# Fitting a helical minibinder to a polyketide cyclase

The chemical problem at this site was to cover a greasy helix and nearby loops while accommodating the positive charges beside them. The target was a polyketide cyclase from an Acidobacteriota bacterium, and the binder had 70 residues.

Target sequence: MSVDIDAPTERVWGVMRDVERWHEWTASITSVTRVDHGPLAIGSRARVRQPKLLPAEFIVTELEENTGFTWVTLSPGVTATARHSVEPIPGGTRATLSVQFDGLAAPIVAWMTRNLNDRYLALEAAGLKKRSEALSGAS

Starting binder: QHPPSSSKAAIEALIAILKAFYAAMKAAVKEYARENEGDEDEAEELEEIEDDFAENYQETLQALEDLRRR

This is the structural model for those sequences.
């Protein structure tokens, strides 16, 4: 899922990487609690609580400043990979958000959570846009 | 993960995976409840999560059972 945001890429990235504040701008997140200190980096861990889902611990596997990050949670029989990226476009930034399931239980999990995942990605994209544009004053 | 030659065998495998996944999810709920013992708001949220999982599990199981019978 992609959204075009009327704000500089560095601003959108700053909102995106500040994972413990996500609950302030998307209803898809109840809380994100980091278990480590310092800037978000490869190997950082966070406990993520979302409505209707069990809390999960995500581990950052990829991160590039002003570009994006990926984090992964492992559950019995399924791995969930969430990717977050930003790129400059004329007049602003394009953010792209996705979730992918792998493993023996992946077809079951994807089917059981299909409507919820679609709604949560939409809430995250819209919230990121609104928060980033409010901070920049570009709206 | 689907055998090419039999849809009923593939559906039965999916039912087995669903039951194992649901059992694993219930175990995870118990562990989370243990970690957060005494937090009444958390206990209410967890109960809602369990109810949603059980309903979703039953709907998924019914859909697979219906496919098996076709």
């Amino acid at each position: 899922m992609s959204v075009d945001i009327d704000a500089p890429t560095e601003r959108v990235w700053g909102v995106m990487r500040d994972v413990e504040r996500w609950h302030e701008w998307t209803a898809s997140i109840t809380s994100v609690t980091r278990v480590d200190h310092g800037p978000l980096a490869i190997g950082s861990r966070a406990r993520v609580r979302q409505p209707k889902l069990l809390p999960a611990e995500f581990i950052v596997t990829e991160l590039e400043e002003n570009t994006g990050f990926t984090w992964v949670t492992l559950s019995p029989g399924v791995t969930a990979t969430a990717r977050h990226s930003v790129e400059p476009i004329p007049g602003g930034t394009r953010a792209t958000l996705s979730v992918q399931f792998d493993g023996l239980a992946a077809p079951i999990v994807a089917w059981m959570t299909r409507n919820l995942n679609d709604r949560y990605l939409a809430l995250e994209a819209a919230g990121l846009k609104k928060r980033s544009e409010a901070l920049s004053g570009a709206s | 993960q689907h055998p090419p030659s039999s849809s009923k065998a593939a559906i039965e495998a999916l039912i087995a995976i669903l039951k194992a996944f649901y059992a694993a999810m219930k175990a995870a709920v118990k562990e989370y409840a243990r970690e957060n013992e005494g937090d009444e708001d958390e206990a209410e949220e967890l109960e809602e999560i369990e109810d949603d999982f059980a309903e979703n599990y039953q709907e998924t199981l019914q859909a697979l059972e219906d496919l098996r019978r076709r």

Every structure and binding effect here came from computation, and none was measured. Each mutant was built on the running best, and its substitutions were kept only if predicted binding improved.

## Leucine 18 to phenylalanine, methionine 25 to leucine, leucine 64 to tryptophan

This mutant's predicted affinity, set against the starting design, came out behind. Binder Leu18 had rested on target Ile108, which binder Leu64 grazed, and binder Met25 had met target Leu54. The mutant could not be placed reliably, perhaps because two new rings crowded the target helix.

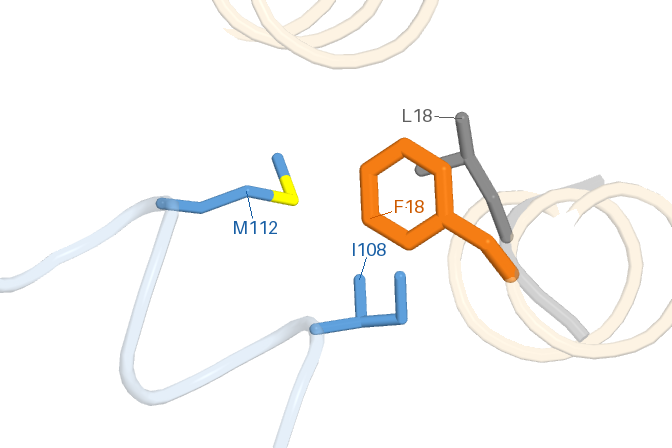
Leucine 18 to phenylalanine, overlaid on the earlier pose near target Ile108 and Met112, with the old side chain gray, the new orange and the target blue. Throughout, dashed lines are the polar contacts of just the one model drawn; the description keeps to bonds found in a majority of the models.

## Isoleucine 17 to tyrosine, leucine 18 to tryptophan, phenylalanine 21 to glutamate

The short version for this trio: likely worse binding. The original residues had covered target Ala105, Ile108 and Val109, respectively. No dependable pose emerged, and extra bulk and charge plausibly suited that nonpolar stretch poorly.

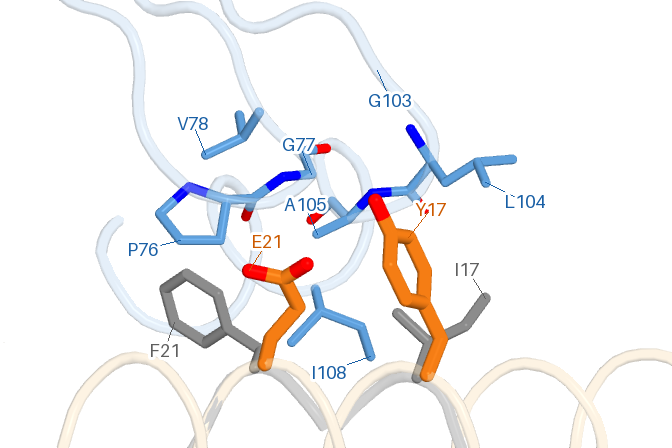
Phenylalanine 21 to glutamate and isoleucine 17 to tyrosine, overlaid on the earlier pose near target Val78 and Ala105.

## Tyrosine 32 to asparagine, tyrosine 57 to lysine

With these substitutions, the binder was expected to bind less tightly. Its Tyr32 had leaned on target Pro55, while its Tyr57 skimmed target Met112. Both rings were gone, and the placement became uncertain.

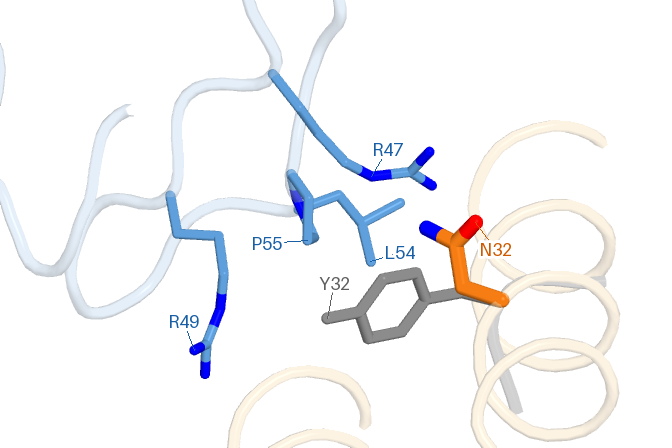
Tyrosine 32 to asparagine, overlaid on the earlier pose near target Pro55.

## Methionine 25 to leucine, tyrosine 32 to isoleucine, asparagine 56 to alanine

The computed affinity conferred by this set roughly equalled that of the running best. Binder Leu25 still met target Leu54, and binder Ile32 covered target Leu54 and Pro55. Such packing may have offset losing a hydrogen bond to target Met112's backbone and a salt bridge to target Arg47.

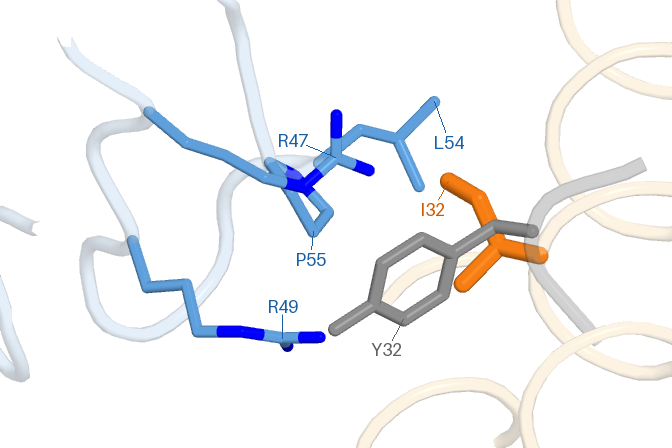
Tyrosine 32 to isoleucine beside target Leu54 and Pro55.

## Glutamate 42 to aspartate

Under this substitution, predicted binding was essentially unaffected. The shorter acid still paired with target Arg49. Binder Tyr32 gained a hydrogen bond to that arginine, while binder Glu35 lost its salt bridge to target Arg47.

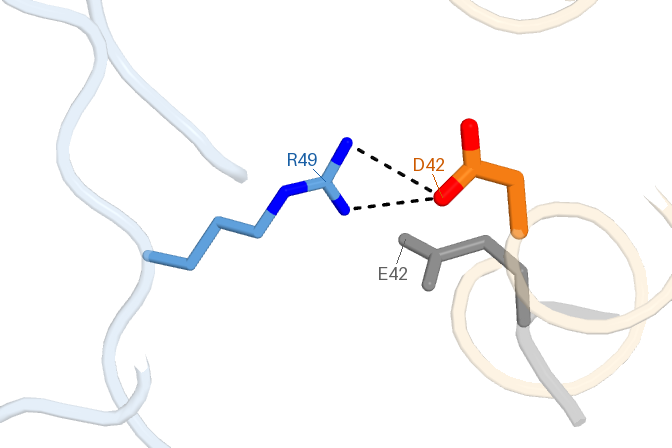
Glutamate 42 to aspartate beside target Arg49.

## Alanine 28 to arginine

The arginine mutant's modelled affinity came out ahead, making it the running best. Alanine had scarcely reached target Leu54, whereas arginine lay against target Pro76, probably helped by its long hydrocarbon stem. Binder Met25 shifted from target Leu54 to Pro76, and binder Tyr32 gained a hydrogen bond to target Arg49.

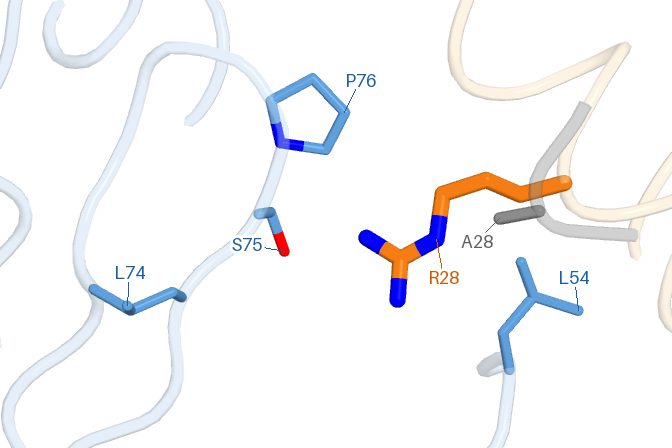
Alanine 28 to arginine near target Leu74 and Pro76.

## Leucine 14 to isoleucine, asparagine 56 to arginine

The short version for this pair: likely worse binding. Binder residue 14 let go of target Ile108. Binder Arg56 still touched target Met112 but lacked asparagine's hydrogen bond to its backbone, and the binder's Met25 and Arg28 left target Pro76.

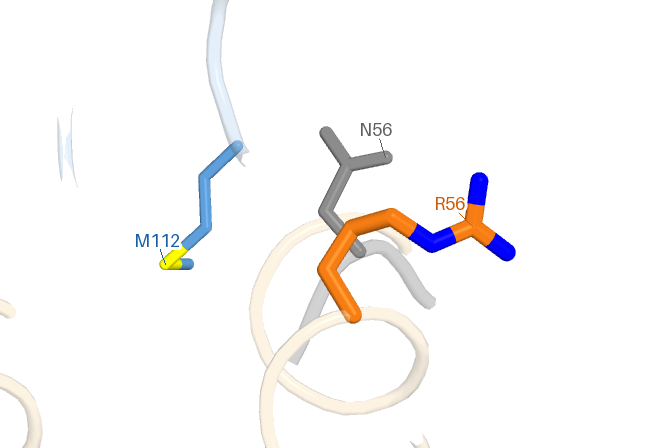
Asparagine 56 to arginine beside target Met112.

## Glutamate 45 to arginine, leucine 46 to glycine, isoleucine 49 to glutamate

With these substitutions, the binder was expected to bind far less tightly. Its Ile49 had nestled against target Lys52, Leu53 and Leu54, while the other two made only glancing contact. No convincing pose remained, possibly because charge disrupted that packing and glycine loosened the helix.

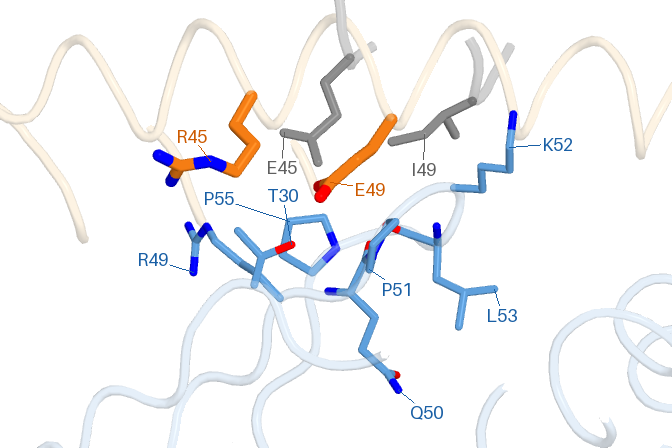
Isoleucine 49 to glutamate and glutamate 45 to arginine near target Arg49, Lys52 and Leu53.

## Leucine 18 to isoleucine, phenylalanine 21 to tyrosine, glutamate 45 to alanine

The predicted affinity conferred by this set trailed that of the running best by a wide margin. Binder Leu18 and Phe21 had covered target Ile108 and Val109. Without a reliable new pose, the contacts could not explain the drop.

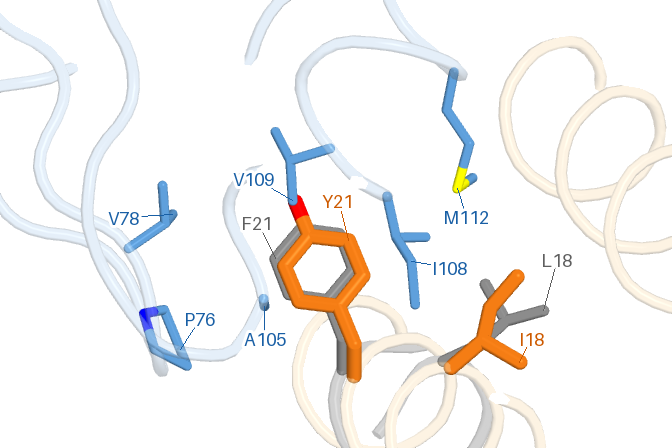
Phenylalanine 21 to tyrosine and leucine 18 to isoleucine near target Ile108 and Val109.

## Leucine 14 to alanine, arginine 28 to glutamate, glutamate 42 to aspartate

Under these substitutions, computed binding was worse. The original residues had engaged target Ile108, Pro76 and Arg49, respectively, and the new placement was doubtful. Aspartate alone had been neutral earlier, so lost packing at the other two positions seemed the likelier cause.

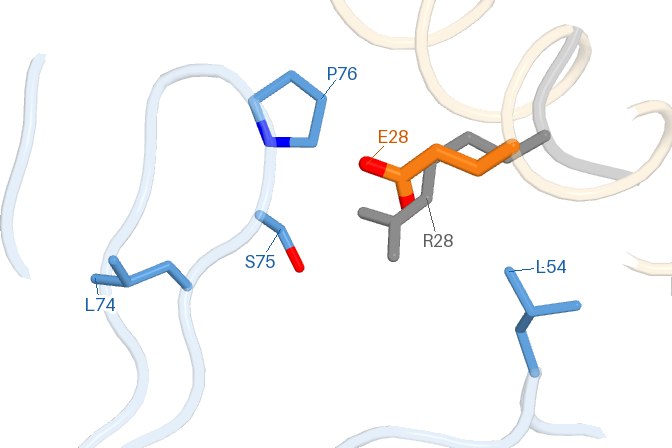
Arginine 28 to glutamate near target Leu74 and Pro76.

## Leucine 14 to phenylalanine, tyrosine 32 to histidine

This mutant's predicted affinity, set against the running best, came out behind. Binder Phe14 kept contact with target Ile108. The binder's smaller His32, however, hardly reached target Pro55 and lost tyrosine's hydrogen bond to target Arg49.

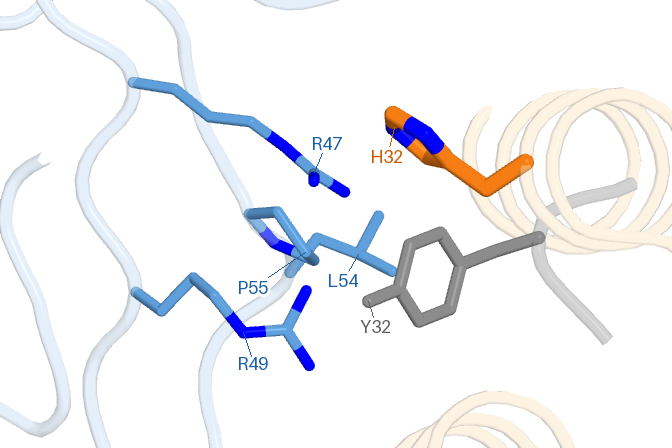
Tyrosine 32 to histidine beside target Arg49 and Pro55.

## Alanine 24 to phenylalanine, glutamate 45 to tryptophan

The short version here: likely worse binding. Binder Ala24 had sat against target Pro76, perhaps leaving no room for a ring, and binder Glu45 had brushed the loop around target Pro51. The mutant had no trustworthy pose.

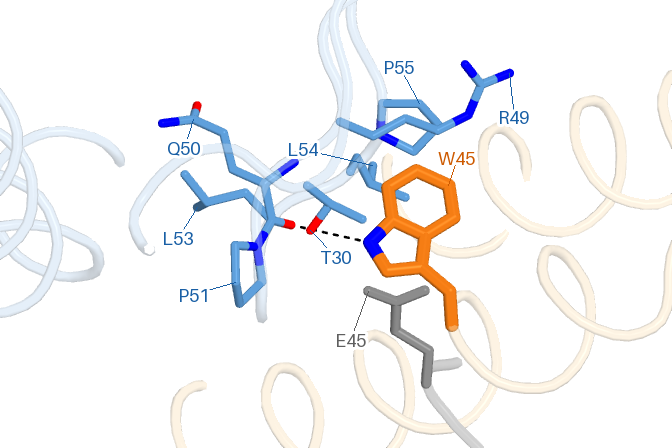
Glutamate 45 to tryptophan near target Gln50 and Pro51.

## Leucine 18 to phenylalanine

With this substitution alone, the binder was expected to bind far less tightly. Leucine had fitted against target Ile108, but with phenylalanine the complex could not be modelled confidently. That suggested a space too tight for an aromatic ring.

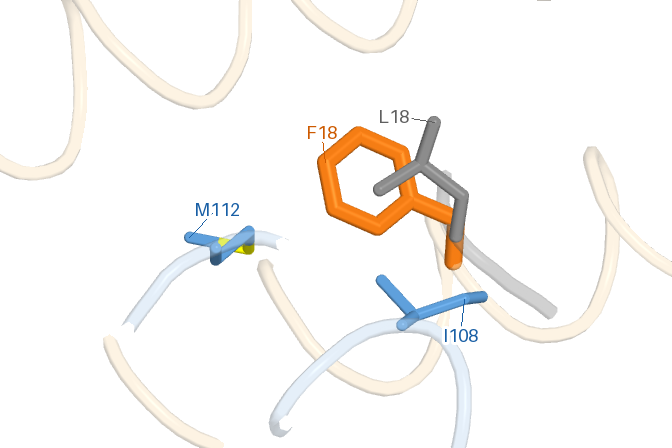
Leucine 18 to phenylalanine beside target Ile108 and Met112.

## Phenylalanine 21 to tyrosine, alanine 33 to glutamine, alanine 63 to valine

The modelled affinity conferred by this trio exceeded that of the running best, and all three were kept. Binder Tyr21 preserved the ring's contact with target Val109, while the other two had no stable target partner. Binder Tyr32 gained packing against target Leu54 and switched its hydrogen bond from target Arg49 to the Pro55 backbone. No single substitution could be credited.

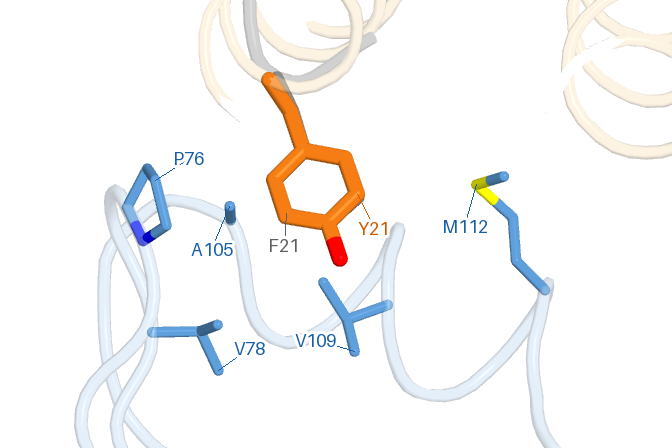
Phenylalanine 21 to tyrosine near target Val109 and Met112.

## Alanine 10 to tyrosine, leucine 18 to alanine

Under this pair, predicted binding was better, and both were carried forward. Binder Ala18 still met target Ile108, suggesting that a methyl group sufficed there. Binder Tyr10 newly brushed target Pro107, and binder Glu59 gained a salt bridge to target Arg114.

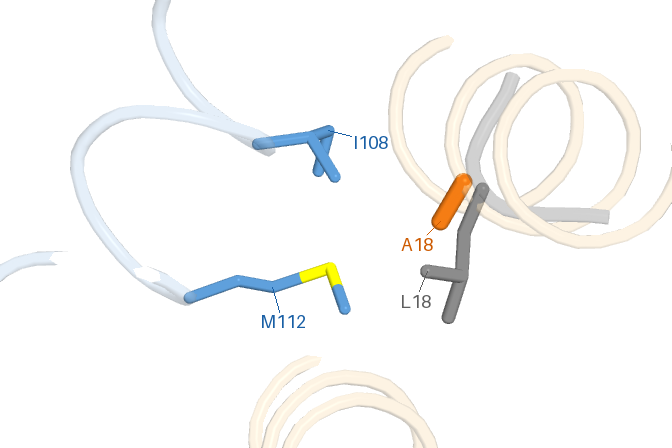
Leucine 18 to alanine beside target Ile108 and Met112.

## Valine 29 to isoleucine, tyrosine 57 to threonine, valine 63 to threonine

This mutant's computed affinity came out ahead, and it became the running best. Binder Ile29 stayed on target Leu54 with one more carbon, and binder residue 57 still only skimmed target Met112. Binder residue 63 eased off target Trp111, and the bridge to target Arg114 disappeared, so the contacts did not readily explain the gain.

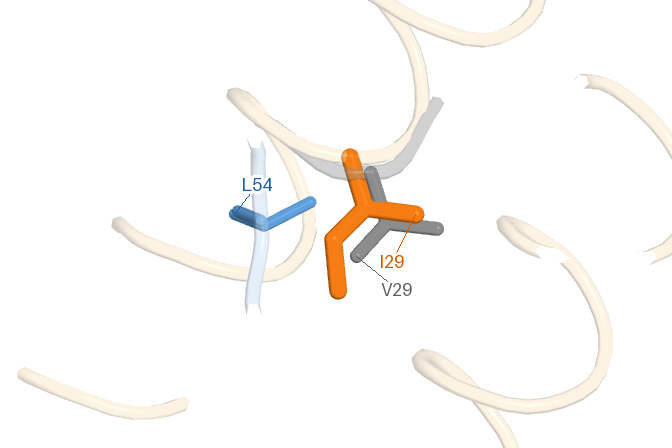
Valine 29 to isoleucine beside target Leu54.

## Tyrosine 21 to leucine, tyrosine 32 to tryptophan, aspartate 52 to serine

The short version for these three: likely much worse binding. Binder residue 21 traded target Val109 and Met112 for Ile108. Binder Trp32 touched target Pro55 without tyrosine's hydrogen bond to the backbone, and the binder's neutral Ser52 touched target Lys52 without a salt bridge.

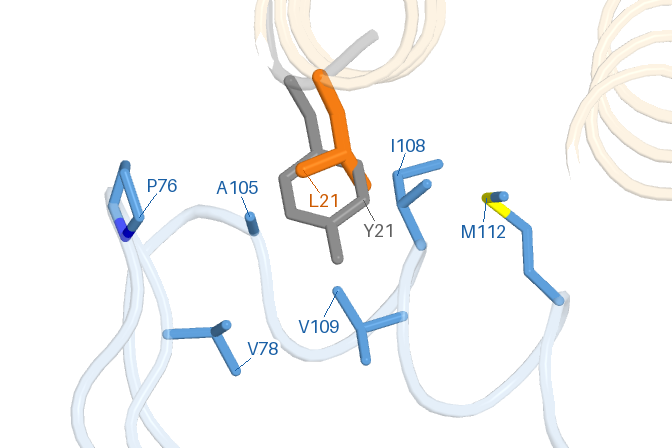
Tyrosine 21 to leucine near target Ile108, Val109 and Met112.

## Tyrosine 10 to glutamine, alanine 18 to isoleucine, isoleucine 49 to valine

With these substitutions, the binder was expected to bind far less tightly. No reliable pose emerged. Its branched Ile18 may have crowded target Ile108, where alanine had fitted, and its shorter Val49 may have covered target Lys52 and Leu54 less well.

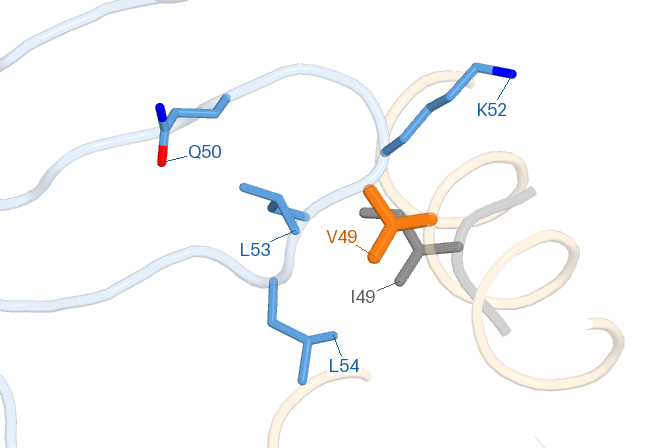
Isoleucine 49 to valine near target Lys52 and Leu54.

## What this target wanted from a binder

The best design overall was the mutant that introduced Ile29, Thr57 and Thr63, inheriting Tyr10, Ala18, Tyr21, Arg28 and Gln33. It had a confidently modelled interface and was predicted to bind far better than the start.

Final binder: QHPPSSSKAYIEALIAIAKAYYAAMKARIKEYQRENEGDEDEAEELEEIEDDFAENTQETLQTLEDLRRR

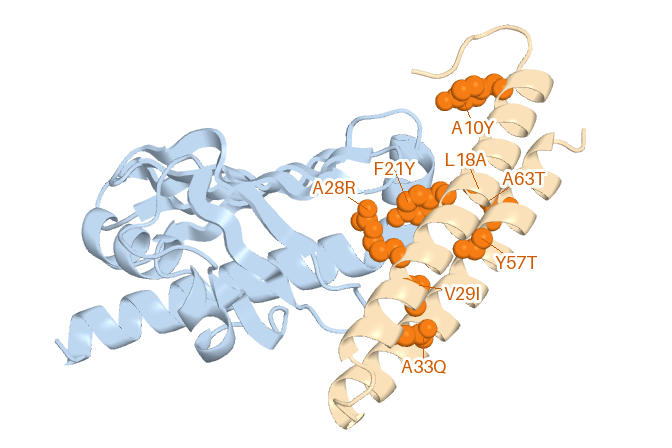
The final complex, with the target pale blue, the binder pale orange and side chains that differ from the start as orange spheres.

Along the target's Leu104 to Met112 stretch, the predictions favored nonpolar packing from binder Leu14 and Ile17, a small Ala18, and rings at Tyr21 and Phe53. Binder Ala24 and Met25 covered target Pro76, while binder Ile29, Tyr32 and Ile49 gathered around target Leu54.

Polar contacts completed the favored interface. Binder Arg28, Tyr32 and Asn56 hydrogen-bonded to the backbones of target Leu74, Pro55 and Met112, respectively, and binder Glu42 and Asp52 paired with target Arg49 and Lys52.

The clearest thing to avoid was an aromatic ring at binder position 18. On the weaker evidence of combined substitutions, the predictions also disfavored isoleucine there, bulk at 24, acids at 21, 28 or 49, and asparagine, histidine or tryptophan in place of Tyr32.